# Mutating a helical minibinder against an orchid Bet v I/major latex protein domain

Target, a Bet v I/Major latex protein domain-containing protein from Orchidaceae: MIKGFLYHELEADVPADDLWEVYGTIRLAKVVMELIPHVILKVEVEEGDGGVGTIIRTSYPPESSGPKYSKQKFVKVDNEKHVKEIQVIEGGLIGLGFSSYLIHFEIIEKEKSISIIKSSILYELKDDHIDVISLASIVPSVHVANSVVKHIKESKI

Starting binder, 65 residues: MTKEEREGKKALEEVKEFLDSGKPASLEEIQEKARELDELYIKLIEENPDLLEVYYRHVDYLLSR

Predicted structure:
């Protein structure tokens, strides 16, 4: 079993509570769908309202080369510490040789209007699937962070 | 094609060539190459968000193999 850890920090001039209203709720799923419309066909809430146990189904375009769907489960939502963990539980990378794929977000207040968005991924990949290891990537999480910051700033102009 | 687009495309082609070569590589070397690719794409999308499409073409290539 191959294990890996990926990490990124973004410092942003937006309040931590504004970021958490997106990251800590179902609203993140809507933002993700709007950010990459050519990659994501549809995002649906199968279960829950944004708390722990919420299940999101993501559908991908049928013409894409990869999986046709994935399911993500919110396994941690800590409103006090601004921590959210999302486990891919079915389809997506789990169908491609990954046995575990955990996405972790933490929002840290540095100052009243300055925050740090910490994004990380902890993954496990079967030894005989090393050829797809670069599918485990922090790039989508970084794009989400940049886009959420942009969205919040555009709402305040 | 901008400089950033050429750099992204070149990096994608280098990763593709590395994976396709069949050359022996340690797990550490492969993981480091993947992290280097991530760092490049992060820099490129900070400069031009439209370059995210280049990243997803790489993803699509890996999935089509």
């Amino acid at each position: 079993m191959i294990k890996g850890f990926l990490y990124h920090e973004l410092e942003a001039d937006v309040p931590a509570d504004d970021l958490w209203e997106v990251y800590g709720t179902i609203r993140l799923a809507k933002v993700v769908m709007e950010l990459i419309p050519h990659v994501i066909l549809k995002v649906e809430v199968e279960e829950g309202d944004g708390g722990v146990g919420t299940i999101i189904r993501t559908s991908y375009p049928p013409e894409s080369s990869g999986p046709k769907y994935s399911k993500q489960k919110f396994v941690k939502v800590d409103n006090e510490k601004h921590v959210k963990e999302i486990q891919v539980i079915e389809g997506g990378l789990i169908g491609l040789g990954f046995s575990s794929y955990l996405i972790h977000f933490e929002i840290i207040e540095k100052e009243k209007s300055i925050s740090i968005i910490k994004s990380s991924i902890l993954y496990e990949l079967k030894d005989d699937h090393i050829d797809v290891i670069s599918l485990a990537s922090i790039v989508p999480s970084v794009h989400v962070a940049n886009s959420v910051v942009k969205h919040i700033k555009e709402s305040k102009i | 094609m901008t400089k950033e687009e050429r750099e992204g495309k070149k990096a994608l082609e280098e990763v593709k060539e590395f994976l396709d070569s069949g050359k022996p590589a340690s797990l550490e070397e492969i993981q480091e190459k993947a992290r280097e690719l991530d760092e490049l794409y992060i820099k490129l999308i900070e400069e031009n968000p439209d370059l995210l499409e280049v990243y997803y073409r790489h993803v699509d290539y890996l999935l089509s193999r």

The binder's helices 2 and 3 lie over target residues 130–143, a stretch of loop and helix. Strands carrying target Lys3, His8 and Tyr123 border the site, as do loops carrying Val39 and Ser65.

All structures and binding changes here come from computer prediction, with no laboratory measurement. Each variant is compared with the parent sequence, the best design so far. Mutations are always in the binder and come in pairs, so their individual effects can only be inferred.

## Helices 2 and 3

What happens with p.Gln31Gly and p.Ile42Pro, both in helix 2?

Result: Predicted binding is much weaker, and the binder cannot be placed reliably. In the parent, Gln31 hydrogen-bonds to target Tyr123 and the Lys3 backbone, while Ile42 rests against target His8 and Val142. Glycine removes the bonding side chain, and both new residues tend to destabilize helices.

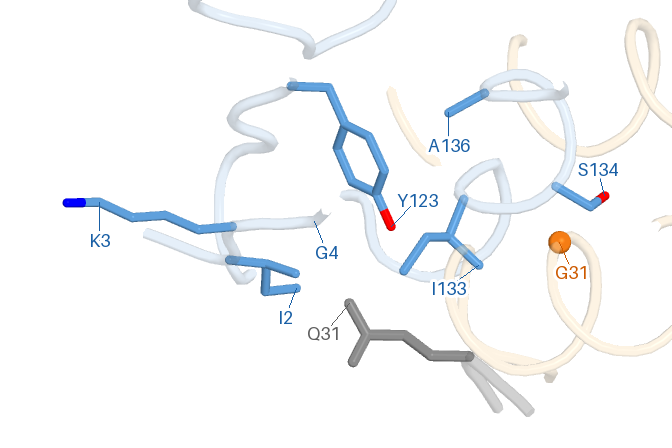
Mutation p.Gln31Gly, overlaid on the parent's pose near target Lys3, Tyr123 and Ile133, with the old side chain gray, the new orange and target residues blue. These views use one predicted model apiece and draw its polar contacts as dashes; the text goes by what most predictions agree on, which may be fewer bonds.

How do p.Leu27Arg in helix 2 and p.Tyr55Asp in helix 3 fare?

Result: The variant has weaker predicted binding. Arg27 keeps leucine's contact with target Ile2 and adds a salt bridge to target Asp127. However, Asp55 loses tyrosine's hold on target Ser137, Val139 and Pro140, and the binder shifts, shedding other helix 3 contacts. A short, charged side chain probably suits this largely nonpolar patch poorly.

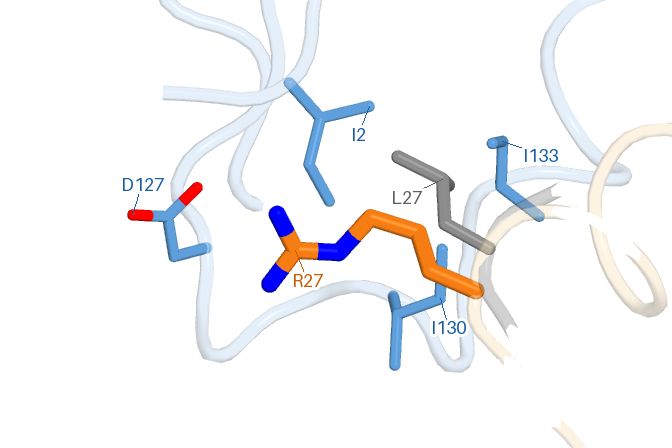
Mutation p.Leu27Arg beside target Ile2, Asp127 and Ile130.

## The helix 3 face

What follows from p.Tyr56Asp and p.Leu63Asp?

Result: Predicted binding is about the same. Asp56 only grazes target Val39, which tyrosine lay against, and Asp63 gives up leucine's contacts with target Ser65, Gly66, Leu96 and Leu135. The binder shifts, loosening Tyr55 but bringing Leu27 against target Ile130 and Ile30 against target Ile133, which may compensate.

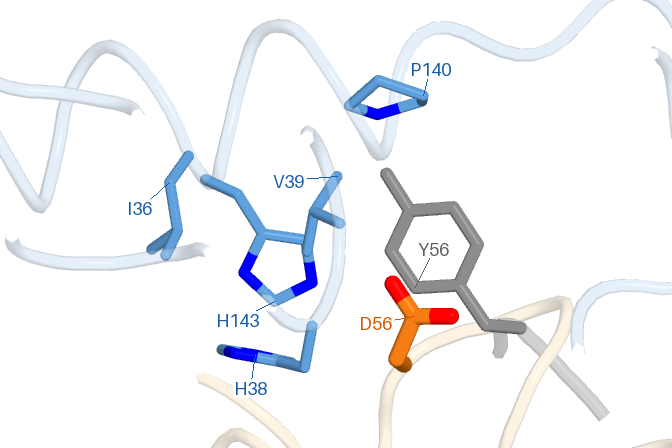
Mutation p.Tyr56Asp near target His38, Val39 and His143.

And if the same positions take p.Tyr56Trp and p.Leu63Ile?

Result: There is no appreciable change in predicted binding. The larger Trp56 reaches target Ile36 and Pro140 as well as Val39, while Ile63 keeps leucine's contacts except with target Ser65. Both positions seem permissive.

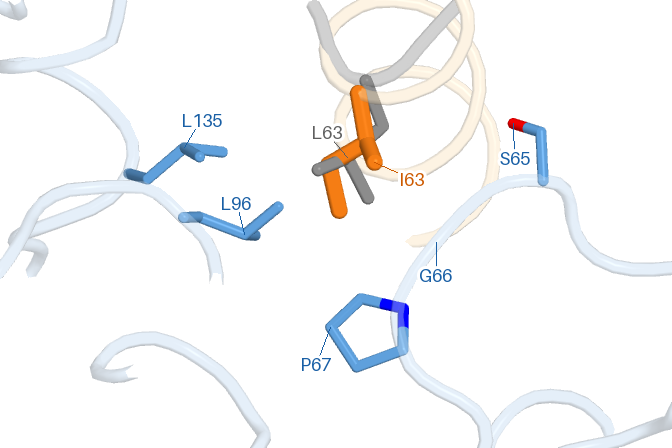
Mutation p.Leu63Ile among target Gly66, Leu96 and Leu135.

What do p.Tyr55Trp and p.Val59Ile do?

Result: Predicted binding holds level. Trp55 still covers target Ser137 and Pro140, though without tyrosine's Ser137 hydrogen bond or Val139 contact. Ile59 meets target Leu135 as valine does. An aromatic ring at 55 may matter more than the hydroxyl.

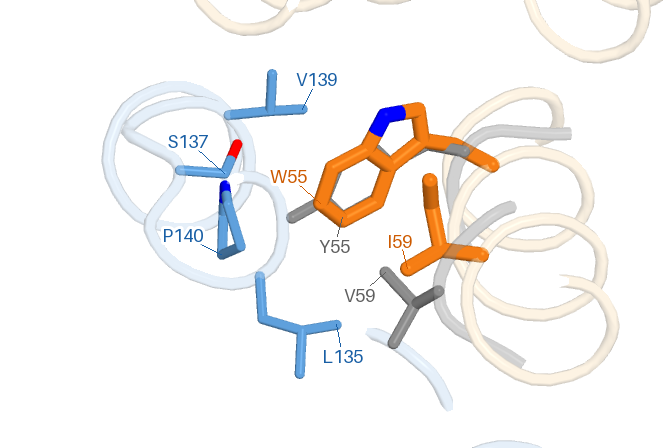
Mutations p.Tyr55Trp and p.Val59Ile facing target Leu135, Ser137 and Pro140.

## The middle of helix 2 and its surroundings

What is the effect of p.Arg35Gln with p.Asp38Leu?

Result: Predicted binding becomes far weaker, with no dependable model of the complex. The parent's Arg35 only brushes target Leu6, but Asp38 hydrogen-bonds to target Ser137 and the Ile138 backbone. Leucine's side chain can make neither bond, so it is the likelier cause.

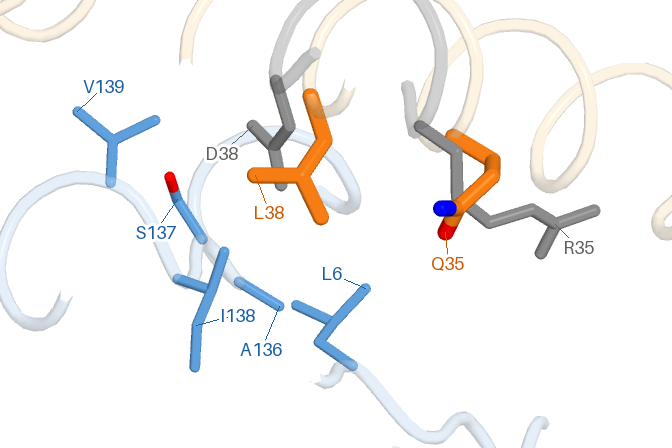
Mutations p.Arg35Gln and p.Asp38Leu near target Leu6, Ser137 and Ile138.

Do p.Tyr41Gln and p.Glu46Arg make a difference?

Result: Predicted binding is essentially unchanged. Gln41 takes over tyrosine's contact with target Val139, so a ring seems unnecessary here. Glu46 only skims target His8 and Asn146, and Arg46 finds no lasting partner.

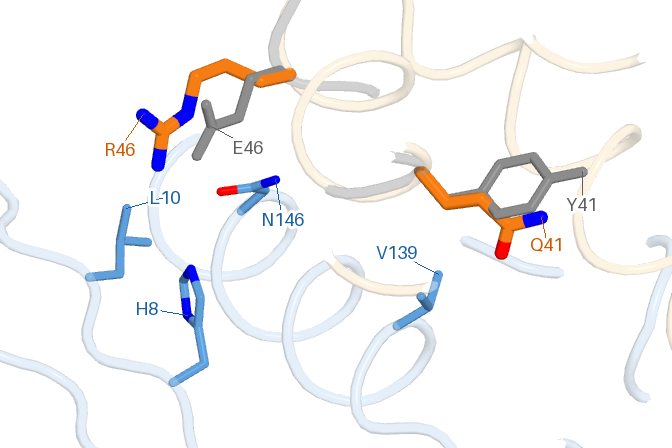
Mutations p.Tyr41Gln and p.Glu46Arg near target His8, Val139 and Asn146.

What if p.Glu46Arg is paired with p.Asp38Phe?

Result: This gives much weaker predicted binding and an uncertain placement. Since Arg46 is tolerated in the previous variant, suspicion falls on Phe38. Like leucine, it replaces a small hydrogen-bond acceptor with nonpolar bulk beside target Ser137 and Ile138.

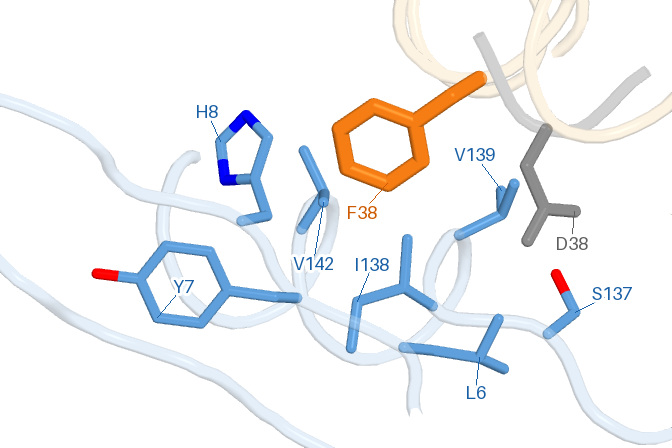
Mutation p.Asp38Phe, overlaid on the parent's pose by target Ser137, Ile138 and Val139.

How does the binder respond to p.Arg35Asn and p.Ile42Leu?

Result: Predicted binding is weaker, and the binder's position is unresolved. Leucine is as hydrophobic as isoleucine but branches farther from the backbone, so it may fit less well against target His8 and Val142. Losing Arg35 could also contribute, despite its marginal contact.

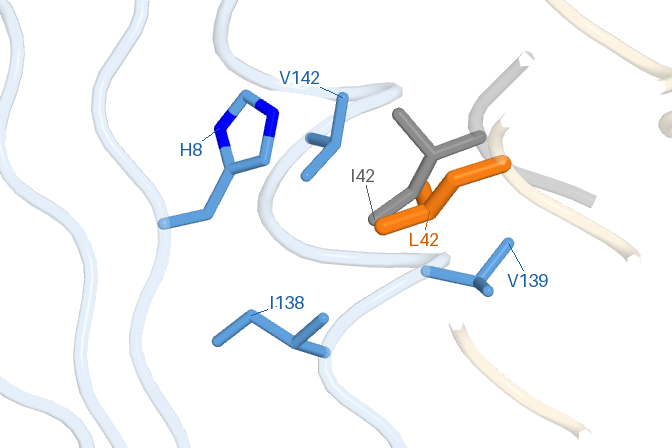
Mutation p.Ile42Leu near target His8, Val139 and Val142.

Where do p.Gln31Ala and p.Tyr55Val lead?

Result: They lead to far weaker predicted binding, with no trustworthy pose. Alanine cannot make glutamine's hydrogen bonds to target Lys3 and Tyr123, and valine lacks tyrosine's reach across target Ser137, Val139 and Pro140. Either shortening could be responsible.

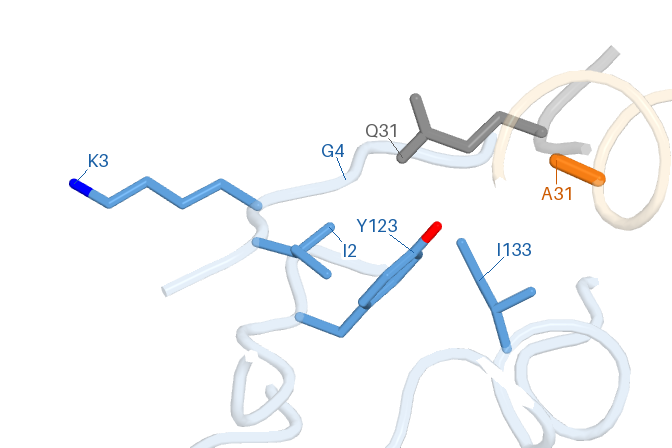
Mutation p.Gln31Ala near target Lys3, Tyr123 and Ile133.

What about p.Ile42Asp with p.Leu63Val?

Result: Predicted binding is much weaker, and no reliable arrangement emerges. Position 63, beside target Leu96 and Leu135, tolerates both aspartate and isoleucine in earlier variants. The more plausible problem is the charge of Asp42 beside nonpolar target Val142.

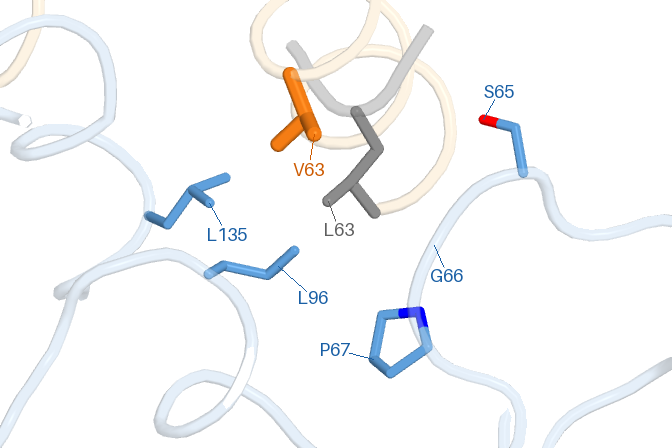
Mutation p.Leu63Val near target Gly66, Leu96 and Leu135.

How do p.Ile42Asn and p.Ile45Val compare with the parent?

Result: Their predicted binding is far weaker, and the docking is uncertain. Asn42 is uncharged but still polar where isoleucine meets target Val142. Val45 also shortens the side chain that touches target His143, so the effects cannot be separated.

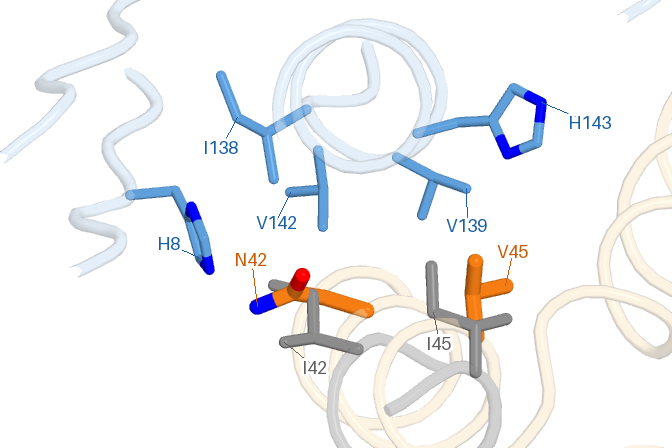
Mutations p.Ile42Asn and p.Ile45Val near target His8, Val142 and His143.

## Around the start of helix 2

What comes of p.Ile30Leu and p.Gln31Arg?

Result: Predicted binding is stronger, and this variant becomes the parent sequence. Leu30 keeps the contact with target Ile130. Arg31 retains the hydrogen bond to the target's Lys3 backbone and the contact with target Ile133, but drops the bond to target Tyr123. Arginine's long, hydrogen-donating side chain plausibly suits an exposed backbone, though the contacts alone do not explain the gain.

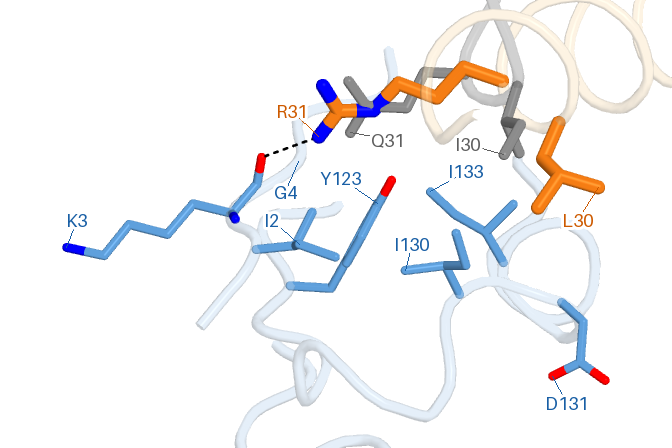
Mutations p.Ile30Leu and p.Gln31Arg beside target Lys3, Ile130 and Ile133.

How does this parent take p.Leu27Met and p.Ile42Phe?

Result: Predicted binding turns much weaker, without a credible pose. Leu27 lies against target Ile2 and Ile130, a nonpolar role that methionine might fill. The bulky Phe42 ring is more suspect, as it may crowd target His8 and Val142.

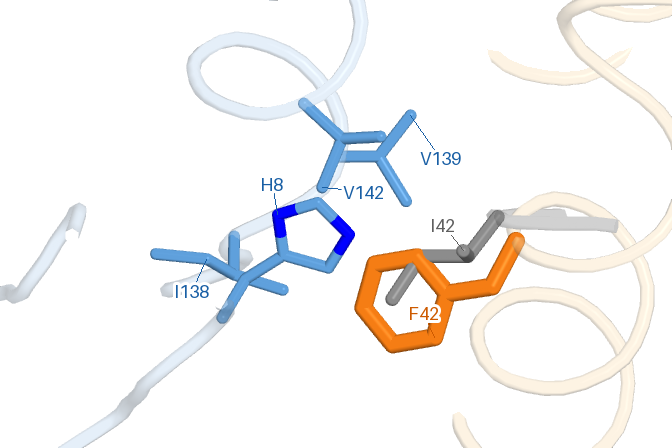
Mutation p.Ile42Phe near target His8, Val139 and Val142.

What happens when p.Leu30Ile restores isoleucine, alongside p.Glu53Lys in helix 3?

Result: Predicted binding stays comparable, and the parent is kept. Ile30 touches target Ile133 as well as Ile130, while Lys53 loses glutamate's contact with target His38. This hints that Arg31 matters more than Leu30 in the earlier gain, although the second mutation clouds the comparison.

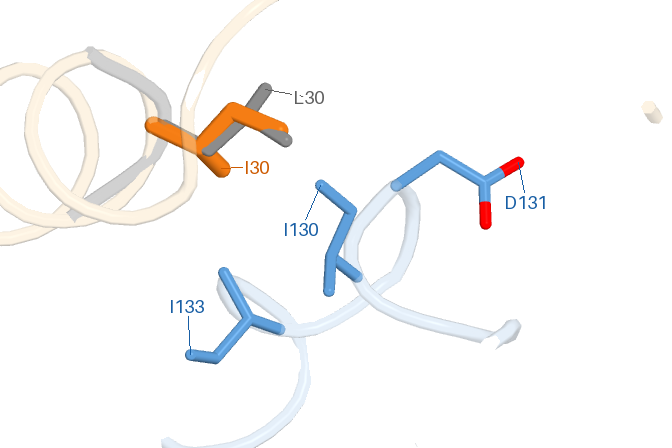
Mutation p.Leu30Ile beside target Ile130, Asp131 and Ile133.

What of p.Ser26Thr, in the loop before helix 2, with p.Val54Leu in helix 3?

Result: The pair gives stronger predicted binding and is carried forward. Residue 26 only grazes target Ile130 in either form, and residue 54 has no consistent target partner, so direct contacts offer no explanation. Leucine favors helices more than valine does and may steady helix 3, where Asp60 gains a further hydrogen bond to target Ser65.

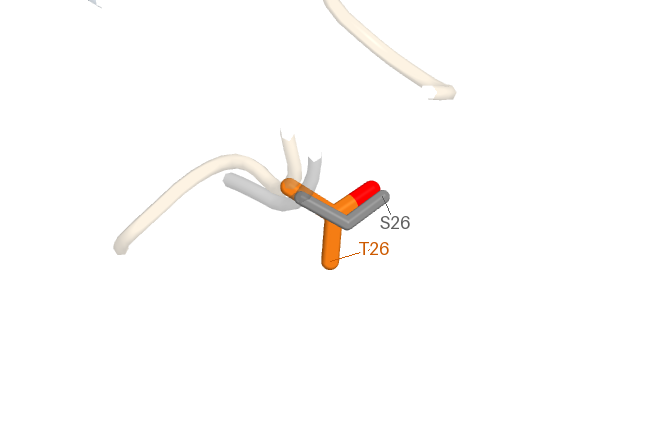
Mutation p.Ser26Thr, with no target residue close enough to be drawn.

## The target's Ser65 loop and the helix 2 face

What do p.Asp60Glu and p.Leu62Gln do near the end of helix 3?

Result: Predicted binding is weaker. The longer Glu60 keeps aspartate's hydrogen bonds to target Ser65 and adds one to target Ser64. Gln62 bonds to target Ser134 and still touches target Leu135, but binder Leu63 loses its contact there. Poorer hydrophobic cover of target Leu135 may outweigh the added bonds.

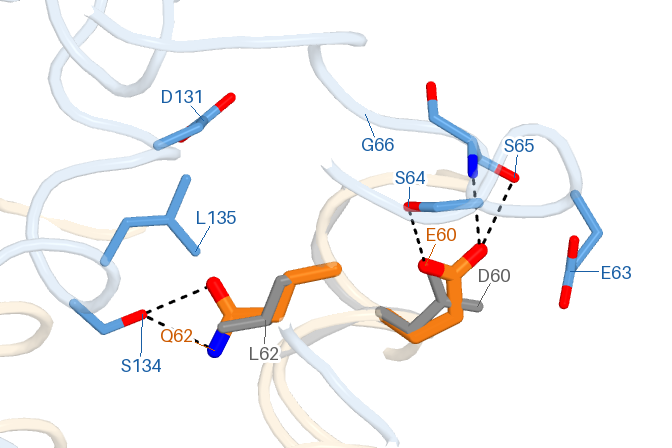
Mutations p.Asp60Glu and p.Leu62Gln near target Ser64, Ser65, Ser134 and Leu135.

And if p.Asp60Glu comes with p.Ile42Val?

Result: Predicted binding is stronger, making this the new parent sequence. Glu60 again bonds to target Ser64 and Ser65, now with Leu62 intact, which points to Gln62 as the previous variant's liability. Val42 leaves target His8 but stays against target Val142, which binder Ile45 now reaches too. Valine shares isoleucine's nonpolar, beta-branched shape, unlike every other replacement tried here. Either mutation could supply the gain.

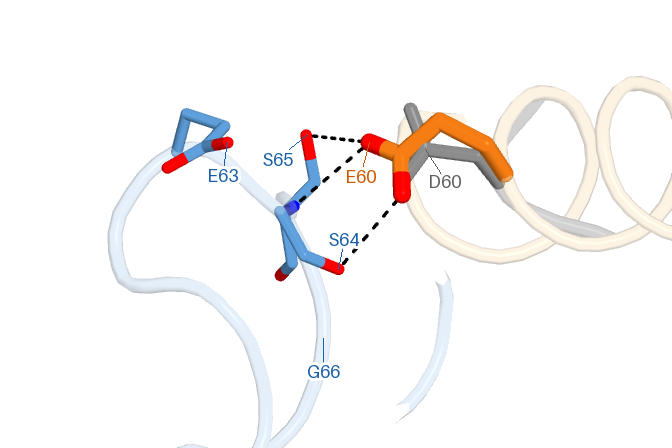
Mutation p.Asp60Glu beside target Glu63, Ser64 and Ser65.

What is the outcome of p.Arg31Glu and p.Ala34Leu in helix 2?

Result: Predicted binding is far weaker. Glu31 loses arginine's hydrogen bond to the target's Lys3 backbone and only skims that region, probably because a carboxylate cannot donate to a backbone carbonyl. Leu34 adds target Ile133 to alanine's contact with target Ser134, but its bulk may disturb the fit, as binder Asp38 loses contact with target Val139.

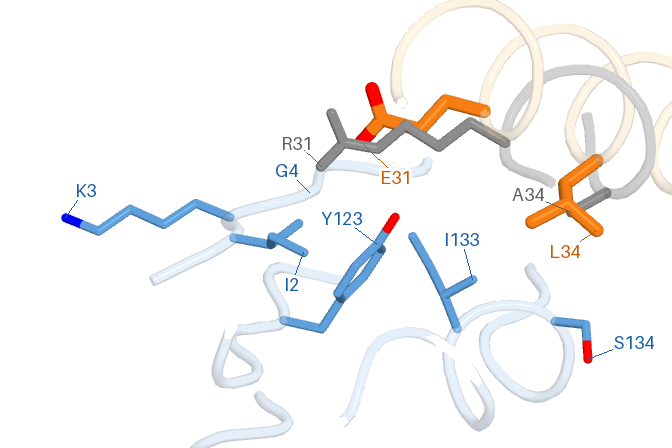
Mutations p.Arg31Glu and p.Ala34Leu near target Lys3, Ile133 and Ser134.

## The whole interface

The best design carries p.Ser26Thr, p.Ile30Leu, p.Gln31Arg, p.Ile42Val, p.Val54Leu and p.Asp60Glu. Its predicted binding is much stronger than that of the starting binder, and its interface is modelled with confidence.

Final binder: MTKEEREGKKALEEVKEFLDSGKPATLEELREKARELDELYVKLIEENPDLLELYYRHVEYLLSR

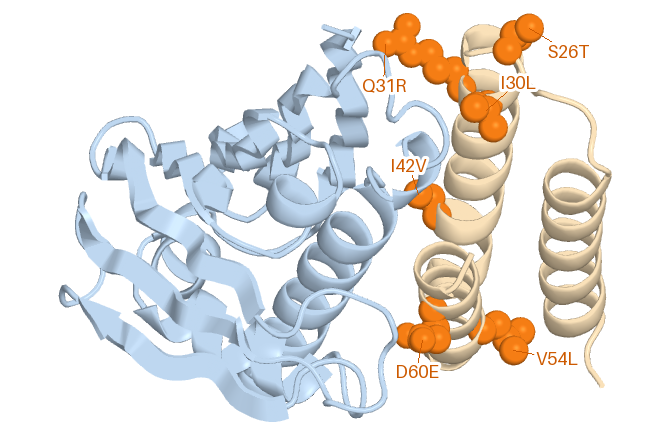
The final complex, with the target pale blue, the binder pale orange and side chains that differ from the start as orange spheres.

Against this target, the predictions favor a long hydrogen-bond donor at binder position 31, reaching the target's Lys3 backbone, and aspartate at 38, bonding to target Ser137 and the Ile138 backbone. They favor valine or isoleucine at 42 against target Val142, and an aromatic ring at 55 over target Ser137 and Pro140. Around these, the best model has nonpolar residues at 27 and 30 by target Ile130, Ile45 by target His143, Glu60 by target Ser64 and Ser65, and Leu62 on target Leu135. Binder positions 41, 46, 53, 56 and 63 appear more forgiving.

With the caution that every mutation has a partner, the predictions disfavor tiny or acidic residues at 31, nonpolar bulk at 38, and proline, polar or differently shaped side chains at 42. Small residues at 55, glutamine at 62 and possibly a larger residue at 34 also accompany weaker predicted binding.